Client: Which surface of the target does this antibody Fv cover? The target is a bacterial polymerase beta nucleotidyltransferase domain-containing protein.

Target sequence: MATVPDPVNYSVQRFLAALRQRVQTAYLYGSQVRGTATEWSDIDVAVVSLDFSADLFEERLRLMRLAAQIDDRIEPHPFTPEDFNDTDPLVSEIRRTGVRIA

Starting antibody: VH: EVQLLESGGGVVQPGGSLRLSCAASGFILFFDRMNWVRQAPGRGLEWVSAIGRGGRTTYYADSVKGRFTISRDNSKNTLYLQMNSLRAEDTAVYYCAKNTKMGSHHLYDLATLYWGQGTLVTVSS VL: DIVMTQSPLSLPVTPGEPASISCRSSQSLQVGRGINVLDWYLQKPGQSPQLLIYLASNRESGVPDRFSGSGSGTDFTLKISRVEAEDVGVYYCMQPLKIPLTFGQGTRLEIK

Predicted structure:
């Protein structure tokens, strides 16, 4: 991705490859795509999959555990395709400013 | 209710060691980056150390580097600060502090702090 | 390191009068377009610090509207339009942008 730093992209691709769920789409968003990232900054990753359960809080905890094994700056945010819609202000912002990475 | 409660402070001689703990309740510590900030009696605030969510990434102020070790046990919802080779200038109230993201969409990656109650460390001969 | 400089360091105020505290940073705190990452904290007597203002001008939930923040780049101001007795304490600005996180020296607000 033209706007994704190489070390960040490496960590994110390792994370996506480790998911049990089939990824319909994924976005990098937040400070990494806004050009405001520091070494303290999160790597914010939205993951859209039909394979996530309706308990997205528990799914986020599972993703957080996986991310911590790979790069503990990764902050994953799981969505089902139904939840990933423009009525959610976060989704609208991700679609507006995020970089599609899968 | 979100609470951070520090413990383990006390009086210790120069060269001694102490281990501080910070017990989190009302939230899952694993979601947050954590910090220690200190305040010498009658003085201002000084950031001491920070740790990433998984405990892999750590940062230290130059004044404590090599002497202090930050760690976390996410299964116990607890943050730690191991303080070795203590000096008189380390005398302070030590606060545990969590980072929080601001804004309704969690789009700003800021180190804005939510503070615990503090625990006093006195280094005196 | 980003050096944060507050003035005044001591601020005696008559109740009901306005108060103003200045904070300057040694580097710009602007990120992106128009976003200034500067926090203000109040430490009331015997308490831990609590957040008042984030992103230079946004009041934290529960903070009275007599508190306002402004500024950009390297120059920031916290204003209290009408000081009340409960506002006594030490006010700190802090930059949450870069490690090490750094604070101003503090401004002690006291009632005359």
């Amino acid at each position: 991705m033209a706007t994704v730093p190489d070390p960040v992209n490496y960590s994110v691709q390792r994370f996506l490859a480790a998911l049990r769920q089939r990824v319909q789409t994924a976005y990098l968003y937040g400070s990494q795509v806004r050009g405001t990232a520091t070494e303290w900054s999160d790597i914010d990753v939205a993951v859209v999959s039909l394979d996530f359960s309706a308990d997205l809080f528990e799914e986020r905890l599972r993703l957080m555990r996986l991310a911590a094994q790979i790069d503990d700056r990764i902050e994953p945010h799981p969505f089902t395709p139904e939840d990933f819609n423009d009525t959610d202000p976060l989704v609208s912002e991700i679609r507006r400013t995020g970089v599609r990475i899968a | 209710e979100v609470q951070l409660l520090e413990s383990g402070g006390g009086v210790v001689q120069p060269g001694g060691s102490l281990r501080l703990s910070c017990a989190a309740s009302g939230f899952i510590l694993f979601f947050d980056r954590m910090n220690w900030v200190r305040q010498a009696p009658g003085r201002g605030l000084e950031w001491v150390s920070a740790i990433g969510r998984g405990g892999r990434t750590t940062y230290y102020a130059d004044s404590v580097k090599g002497r202090f070790t930050i760690s976390r046990d996410n299964s116990k919802n607890t943050l730690y600060l191991q303080m070795n080779s203590l000096r008189a200038e380390d005398t302070a109230v030590y606060y545990c502090a969590k980072n929080t993201k601001m804004g309704s969409h969690h789009l700003y990656d800021l180190a804005t702090l939510y503070w615990g109650q503090g625990t006093l460390v006195t280094v005196s001969s | 390191d980003i050096v944060m400089t507050q003035s005044p360091l001591s601020l005696p105020v008559t109740p009901g009068e306005p108060a103003s505290i200045s904070c300057r940073s040694s580097q710009s705190l602007q990120v992106g377009r128009g976003i200034n990452v500067l926090d203000w904290y109040l430490q009331k007597p015997g308490q831990s610090p609590q957040l008042l203002i984030y992103l230079a001008s946004n009041r934290e939930s529960g903070v009275p509207d007599r508190f306002s923040g402004s500024g950009s780049g390297t120059d920031f101001t916290l204003k209290i339009s009408r000081v009340e007795a409960e506002d006594v304490g030490v006010y700190y600005c802090m930059q949450p942008l870069k490690i090490p996180l750094t604070f101003g020296q503090g401004t002690r607000l006291e009632i005359k």

Consultant: It covers a loop bearing Trp40, an acidic patch formed by Asp42, Asp44, Asp72 and Glu75, and a largely hydrophobic helix face running from Phe57 to Ala68. Every structure and outcome here comes from computation rather than experiment.

Antibody residues carry HC or LC for heavy or light chain, and unprefixed residues are the target's. Numbering is sequential along each chain, not an antibody scheme.

Client: Suppose LC I99R is present. Does the antibody become a poorer binder?

Consultant: No, it is predicted to be a better one, and this variant becomes the current lead. In CDR-L3, isoleucine simply rests against Trp40. Arginine keeps that contact and adds backbone-mediated hydrogen bonds with Glu39. LC Leu97 and LC Lys98 also form hydrogen bonds with this loop, while HC Arg33 loses its packing against Trp40. The benefit seems to come from closer pairing of the two loops, as no new salt bridge appears.

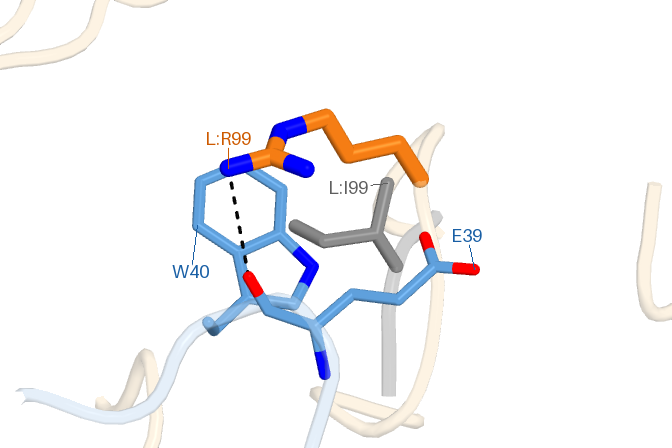
LC I99R beside Glu39 and Trp40, with the old side chain gray, the new one orange and target residues blue. Throughout, dashed lines are the polar contacts of just the one model drawn; some don't hold up in repeat predictions, and the text doesn't count them.

Client: How does HC T57W change affinity for the target?

Consultant: Predicted affinity stays about the same, so the current lead stands. This CDR-H2 threonine only grazes Asp72, whereas tryptophan lies against Asp71 and Asp72. Elsewhere, HC Asp109 loses a hydrogen bond to Ser41. A large ring may gain little from covering acidic side chains.

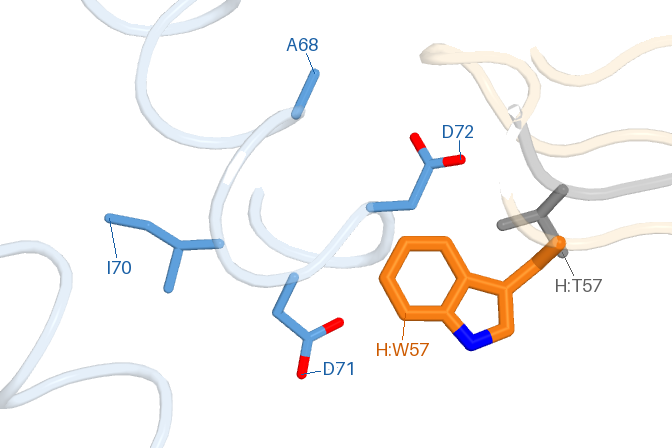
HC T57W with target Ala68, Ile70, Asp71 and Asp72.

Client: Would HC N99M make the binder better?

Consultant: Probably yes, by the predictions, and it joins LC I99R in the current lead. Asparagine at this CDR-H3 position hardly reaches Trp40, but methionine settles against it. A flexible, nonpolar chain plausibly suits the indole ring better than a short polar amide, enough to outweigh a lost hydrogen bond between HC Tyr108 and Arg34.

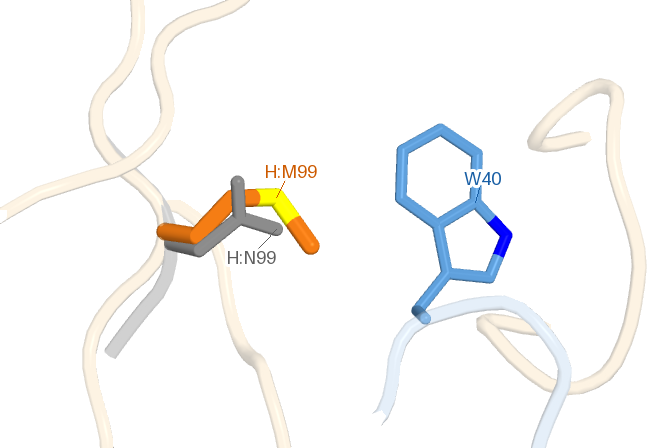
HC N99M next to target Trp40.

Client: Quick sanity check on HC F30H: gain, loss, or wash?

Consultant: A predicted loss, so it is dropped. The CDR-H1 phenylalanine lies across Met64, Arg65 and Ala68 on the helix. Histidine meets Leu61 and Arg65 instead, and its more polar ring is probably a poorer match for this greasy surface.

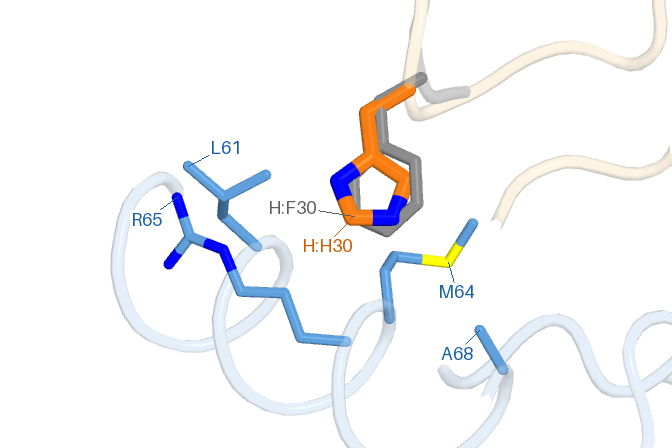
HC F30H with target Leu61, Met64, Arg65 and Ala68.

Client: Summarise the binding consequence of the HC I28V variant.

Consultant: Essentially unaltered binding is predicted, and the current lead stays. Isoleucine in CDR-H1 leans on Phe57, which valine, one carbon shorter, only brushes. That close contact apparently contributes little.

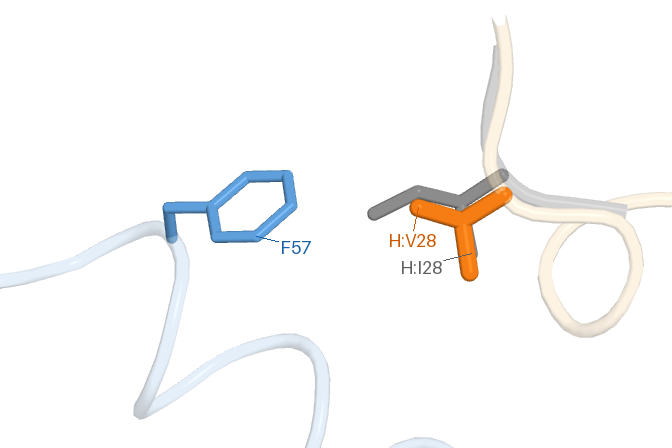
HC I28V beside target Phe57.

Client: Suppose LC L101M is present. Is the binder poorer?

Consultant: No, it is computed to be about as good as before, and leucine stays. Both side chains sit against Trp40 from CDR-L3, so methionine seems to offer an equivalent hydrophobic surface.

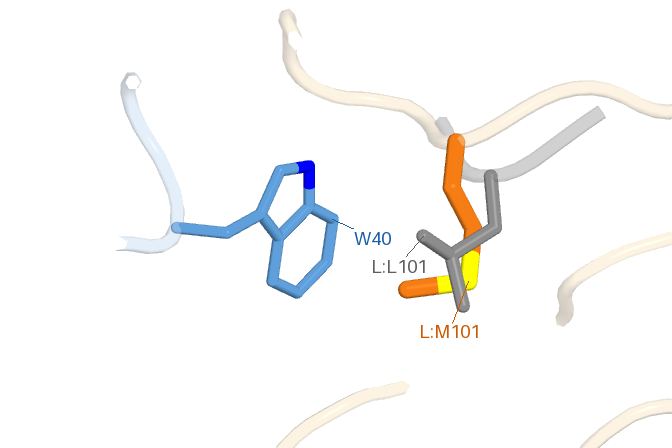
LC L101M beside target Trp40.

Client: How does HC R33K/Y108S change affinity?

Consultant: It is expected to leave affinity roughly unchanged, and neither mutation is kept. Lysine reproduces both interactions of HC Arg33 in CDR-H1: a hydrogen bond to the Trp40 backbone and a salt bridge with Asp42. In CDR-H3, tyrosine and serine alike only skim Arg34. One mutation conserves the chemistry and the other has little contact to lose.

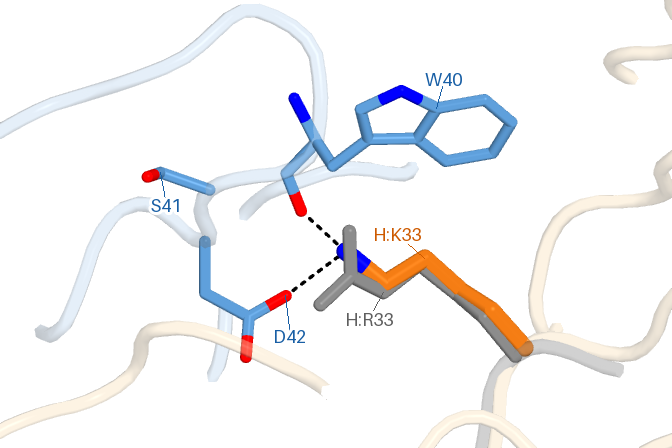
HC R33K with target Trp40, Ser41 and Asp42.

Client: Would HC G55Y make the binder better?

Consultant: Probably not; it looks far worse in the predictions and is discarded. The CDR-H2 glycine lightly touches Asp72. Tyrosine finds no lasting target contact, and neighbouring HC Gly54 loses its backbone hydrogen bond to Asp72. Glycine allows backbone angles that other residues resist, so the loop may need it to hold its shape.

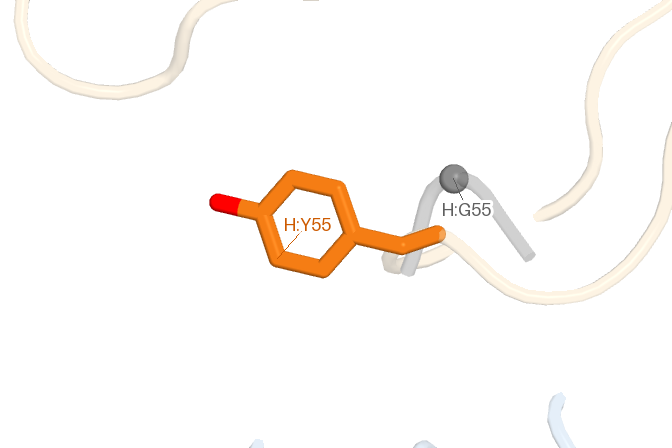
HC G55Y, with no target residue near enough to be drawn.

Client: Is HC F30Y a gain, a loss, or a wash?

Consultant: A computed loss, so phenylalanine remains. Tyrosine keeps Met64 and Arg65 but gives up Ala68. HC Asp109 also ceases to sit near the like-charged Asp42, which does not rescue the variant. As with histidine, the likely problem is a polar group brought onto the hydrophobic helix face.

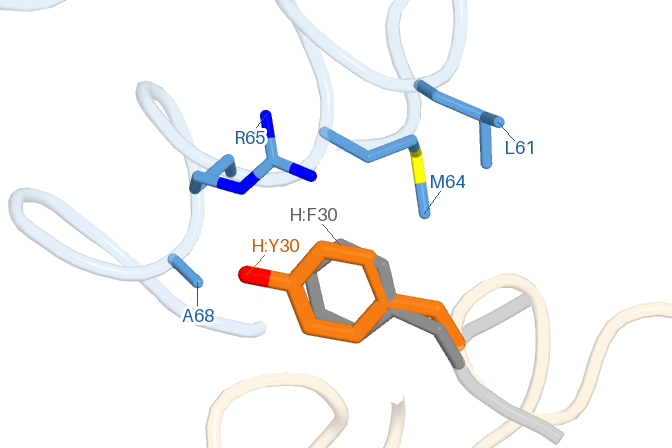
HC F30Y with target Leu61, Met64, Arg65 and Ala68.

Client: Summarise what HC R53G does to binding.

Consultant: Greatly reduced binding is predicted, and the current lead is retained. This CDR-H2 arginine forms salt bridges with Asp42 and Glu75, while glycine manages only a faint contact with Asp72. HC Phe31 also loses Phe57 and Arg60, though HC Arg56 picks up Gln69. Removing a long cation from the acidic patch is probably the main cost.

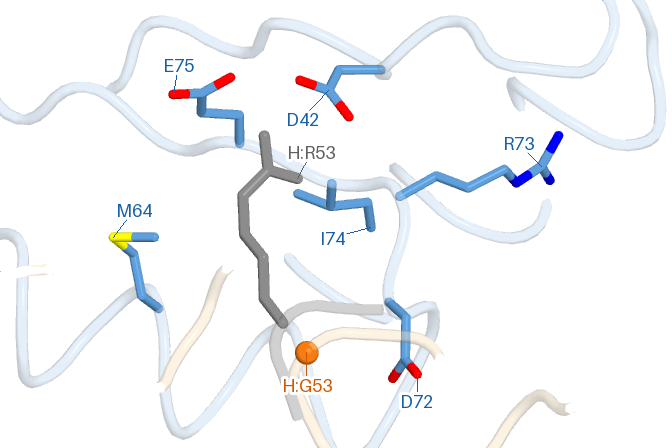
HC R53G amid target Asp42, Met64, Asp72, Arg73, Ile74 and Glu75.

Client: Suppose the antibody carries HC F30L. Does it bind more poorly?

Consultant: No, its modelled binding is about as good, though the mutation is not adopted. Leucine holds Met64 and Arg65 without Ala68. Elsewhere, HC Arg33 gains packing with Trp40 and HC Arg56 with Gln69, while HC Phe31 loses Arg60. Histidine and tyrosine also miss Ala68, so their polarity explains their results better than that missing contact does.

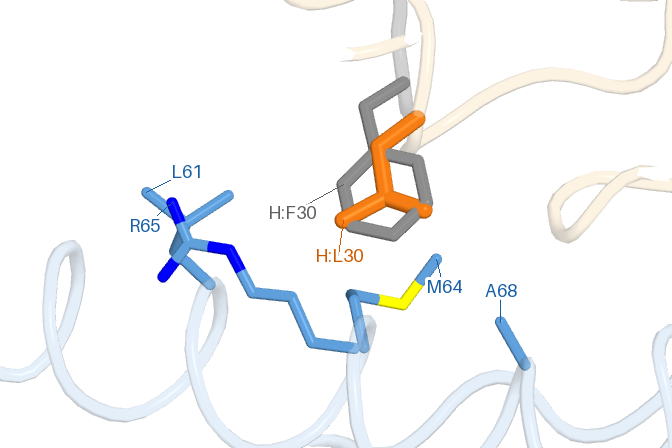
HC F30L with target Leu61, Met64, Arg65 and Ala68.

Client: How does LC R33L/P96S change affinity?

Consultant: It raises predicted affinity, and both mutations enter the current lead. LC Arg33 in CDR-L1 has no stable target partner, whereas leucine nestles against Arg34 and Thr36. In CDR-L3, serine keeps the backbone hydrogen bond that proline makes to Thr38. New packing and less positive charge near Arg34 could explain the gain, but neither mutation appears alone, so the credit belongs to the pair.

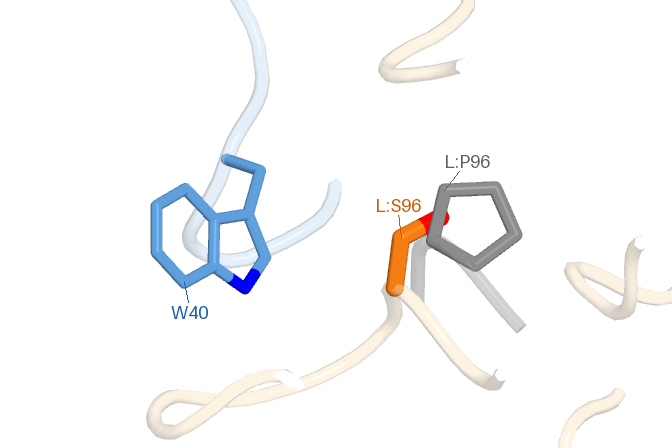
LC P96S near target Trp40.

Client: Would LC L101I improve the binder?

Consultant: Probably not; predicted binding looks unchanged, and leucine stays. Isoleucine meets Trp40 as leucine does, with the same size and nonpolar character. Added contacts from HC Leu107 to Tyr29 and from HC Asp109 to Ser41 bring no evident benefit.

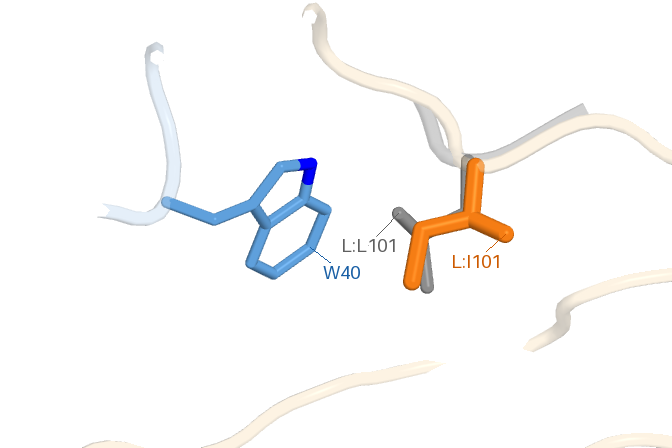
LC L101I next to target Trp40.

Client: Quick check on HC L107G: gain, loss, or wash?

Consultant: A predicted wash, which leaves the current lead in place. This CDR-H3 leucine is only marginally in touch with Arg34 and Glu93, and glycine is similarly loose beside Gly30 and Ser31. The side chain appears dispensable.

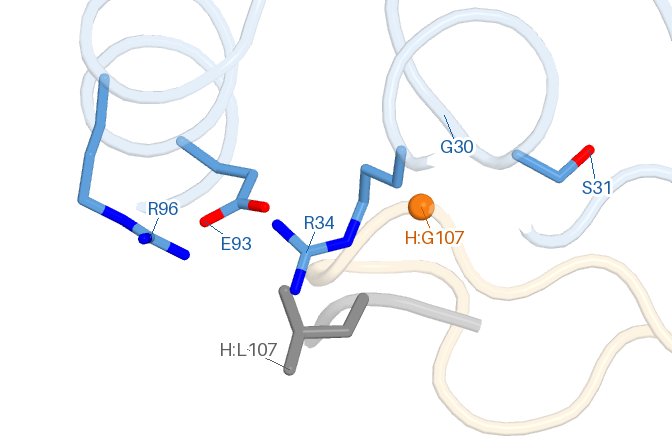
HC L107G with target Gly30, Ser31, Arg34, Glu93 and Arg96.

Client: Summarise the consequence of HC F30L now that the current lead includes LC R33L/P96S.

Consultant: Computed binding is again unaltered, so phenylalanine stays. Leucine covers Met64 and Arg65 but not Ala68, and HC Ile28 gains contact with Leu61. This supports the idea that the site needs a hydrophobic side chain, aromatic or not.

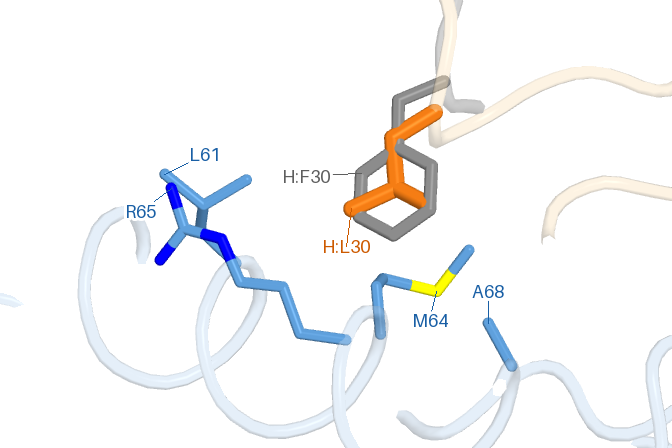
HC F30L beside target Leu61, Met64, Arg65 and Ala68.

Client: Suppose HC R33K is the only change to the current lead. Is the binder poorer?

Consultant: No, it is predicted to be about as good, and arginine is retained. Lysine preserves the hydrogen bond to the Trp40 backbone and the Asp42 salt bridge, so either cation seems to serve. HC Arg53 loses a hydrogen bond to the Asp72 backbone at no apparent cost.

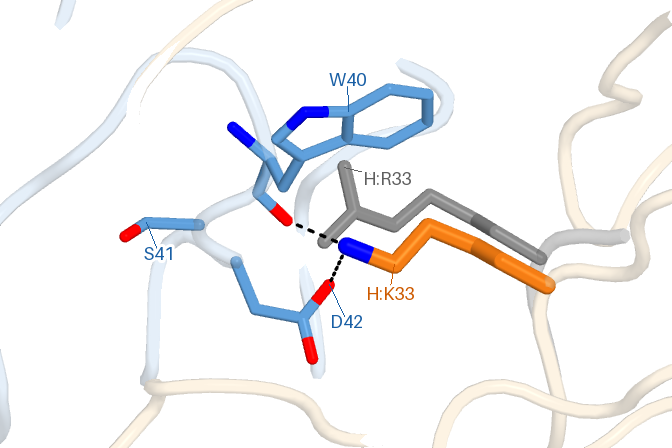
HC R33K beside target Trp40, Ser41 and Asp42.

Client: How does LC S96W/L101F change affinity?

Consultant: It is expected to lower it, so the pair is left out. Tryptophan trades the serine's backbone hydrogen bond to Thr38 for contact with Trp40, which phenylalanine also touches, as leucine does. New contacts from HC Arg56 to Asp72 and from HC Asp109 to Gly30 do not compensate. The lost bond or crowding by two large rings may be responsible, but the mutations' effects cannot be separated.

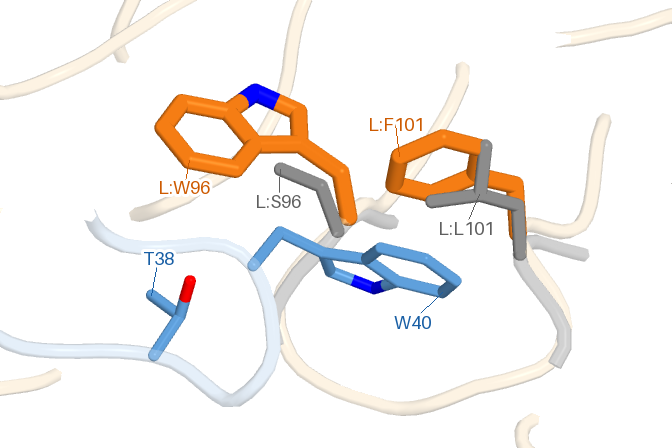
LC S96W/L101F with target Thr38 and Trp40.

Client: Would HC T57S/L107G make the binder better?

Consultant: Probably not; modelled binding looks unchanged, and neither is carried forward. In the current lead, HC Thr57 hydrogen-bonds to Asp72 through both backbone and side chain. Serine keeps those bonds but loses the packing there. Glycine replaces the leucine's glancing contacts with a backbone hydrogen bond to Ser31, and HC Asp109 settles against Ser41 and Asp42. These small changes may offset one another.

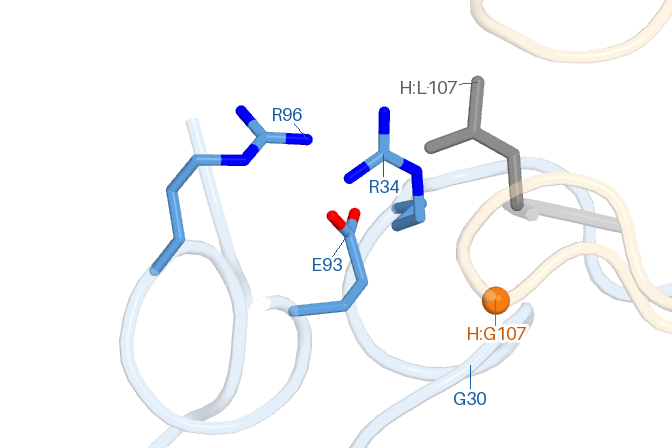
HC L107G with target Gly30, Arg34, Glu93 and Arg96.

Client: Which design comes out best overall?

Consultant: The one combining HC N99M with LC R33L/P96S/I99R. It is predicted to bind far better than the starting antibody, and its interface is modelled with confidence.

Final sequence: VH: EVQLLESGGGVVQPGGSLRLSCAASGFILFFDRMNWVRQAPGRGLEWVSAIGRGGRTTYYADSVKGRFTISRDNSKNTLYLQMNSLRAEDTAVYYCAKMTKMGSHHLYDLATLYWGQGTLVTVSS VL: DIVMTQSPLSLPVTPGEPASISCRSSQSLQVGLGINVLDWYLQKPGQSPQLLIYLASNRESGVPDRFSGSGSGTDFTLKISRVEAEDVGVYYCMQSLKRPLTFGQGTRLEIK

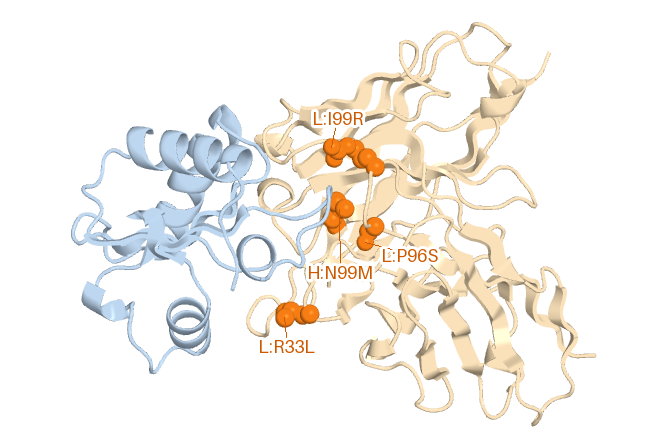
The whole final complex, with the target pale blue, the binder pale orange and side chains that differ from the start as orange spheres.

Client: So what does this target want from a binder?

Consultant: The predictions favor surrounding Trp40 with medium-sized nonpolar side chains: methionine at HC 99, and leucine, isoleucine or methionine at LC 101. They also favor backbone hydrogen bonds between CDR-L3 and the stretch from Thr38 to Trp40, as seen with LC Arg99. LC Leu33, lying against Arg34 and Thr36, is favored together with LC Ser96.

At the acidic patch, they favor cations: arginine at HC 53, and arginine or lysine at HC 33. HC Lys101 also forms salt bridges there, though no variant tests it. On the helix, they favor phenylalanine or leucine at HC 30, beside the likewise untested HC Phe31. HC 28, 57, 107 and 108 tolerate the substitutions tried.

The predictions argue against polar rings at HC 30 and paired bulky aromatics at LC 96 and 101, and most strongly against stripping away the HC Arg53 side chain or putting a large ring in place of HC Gly55.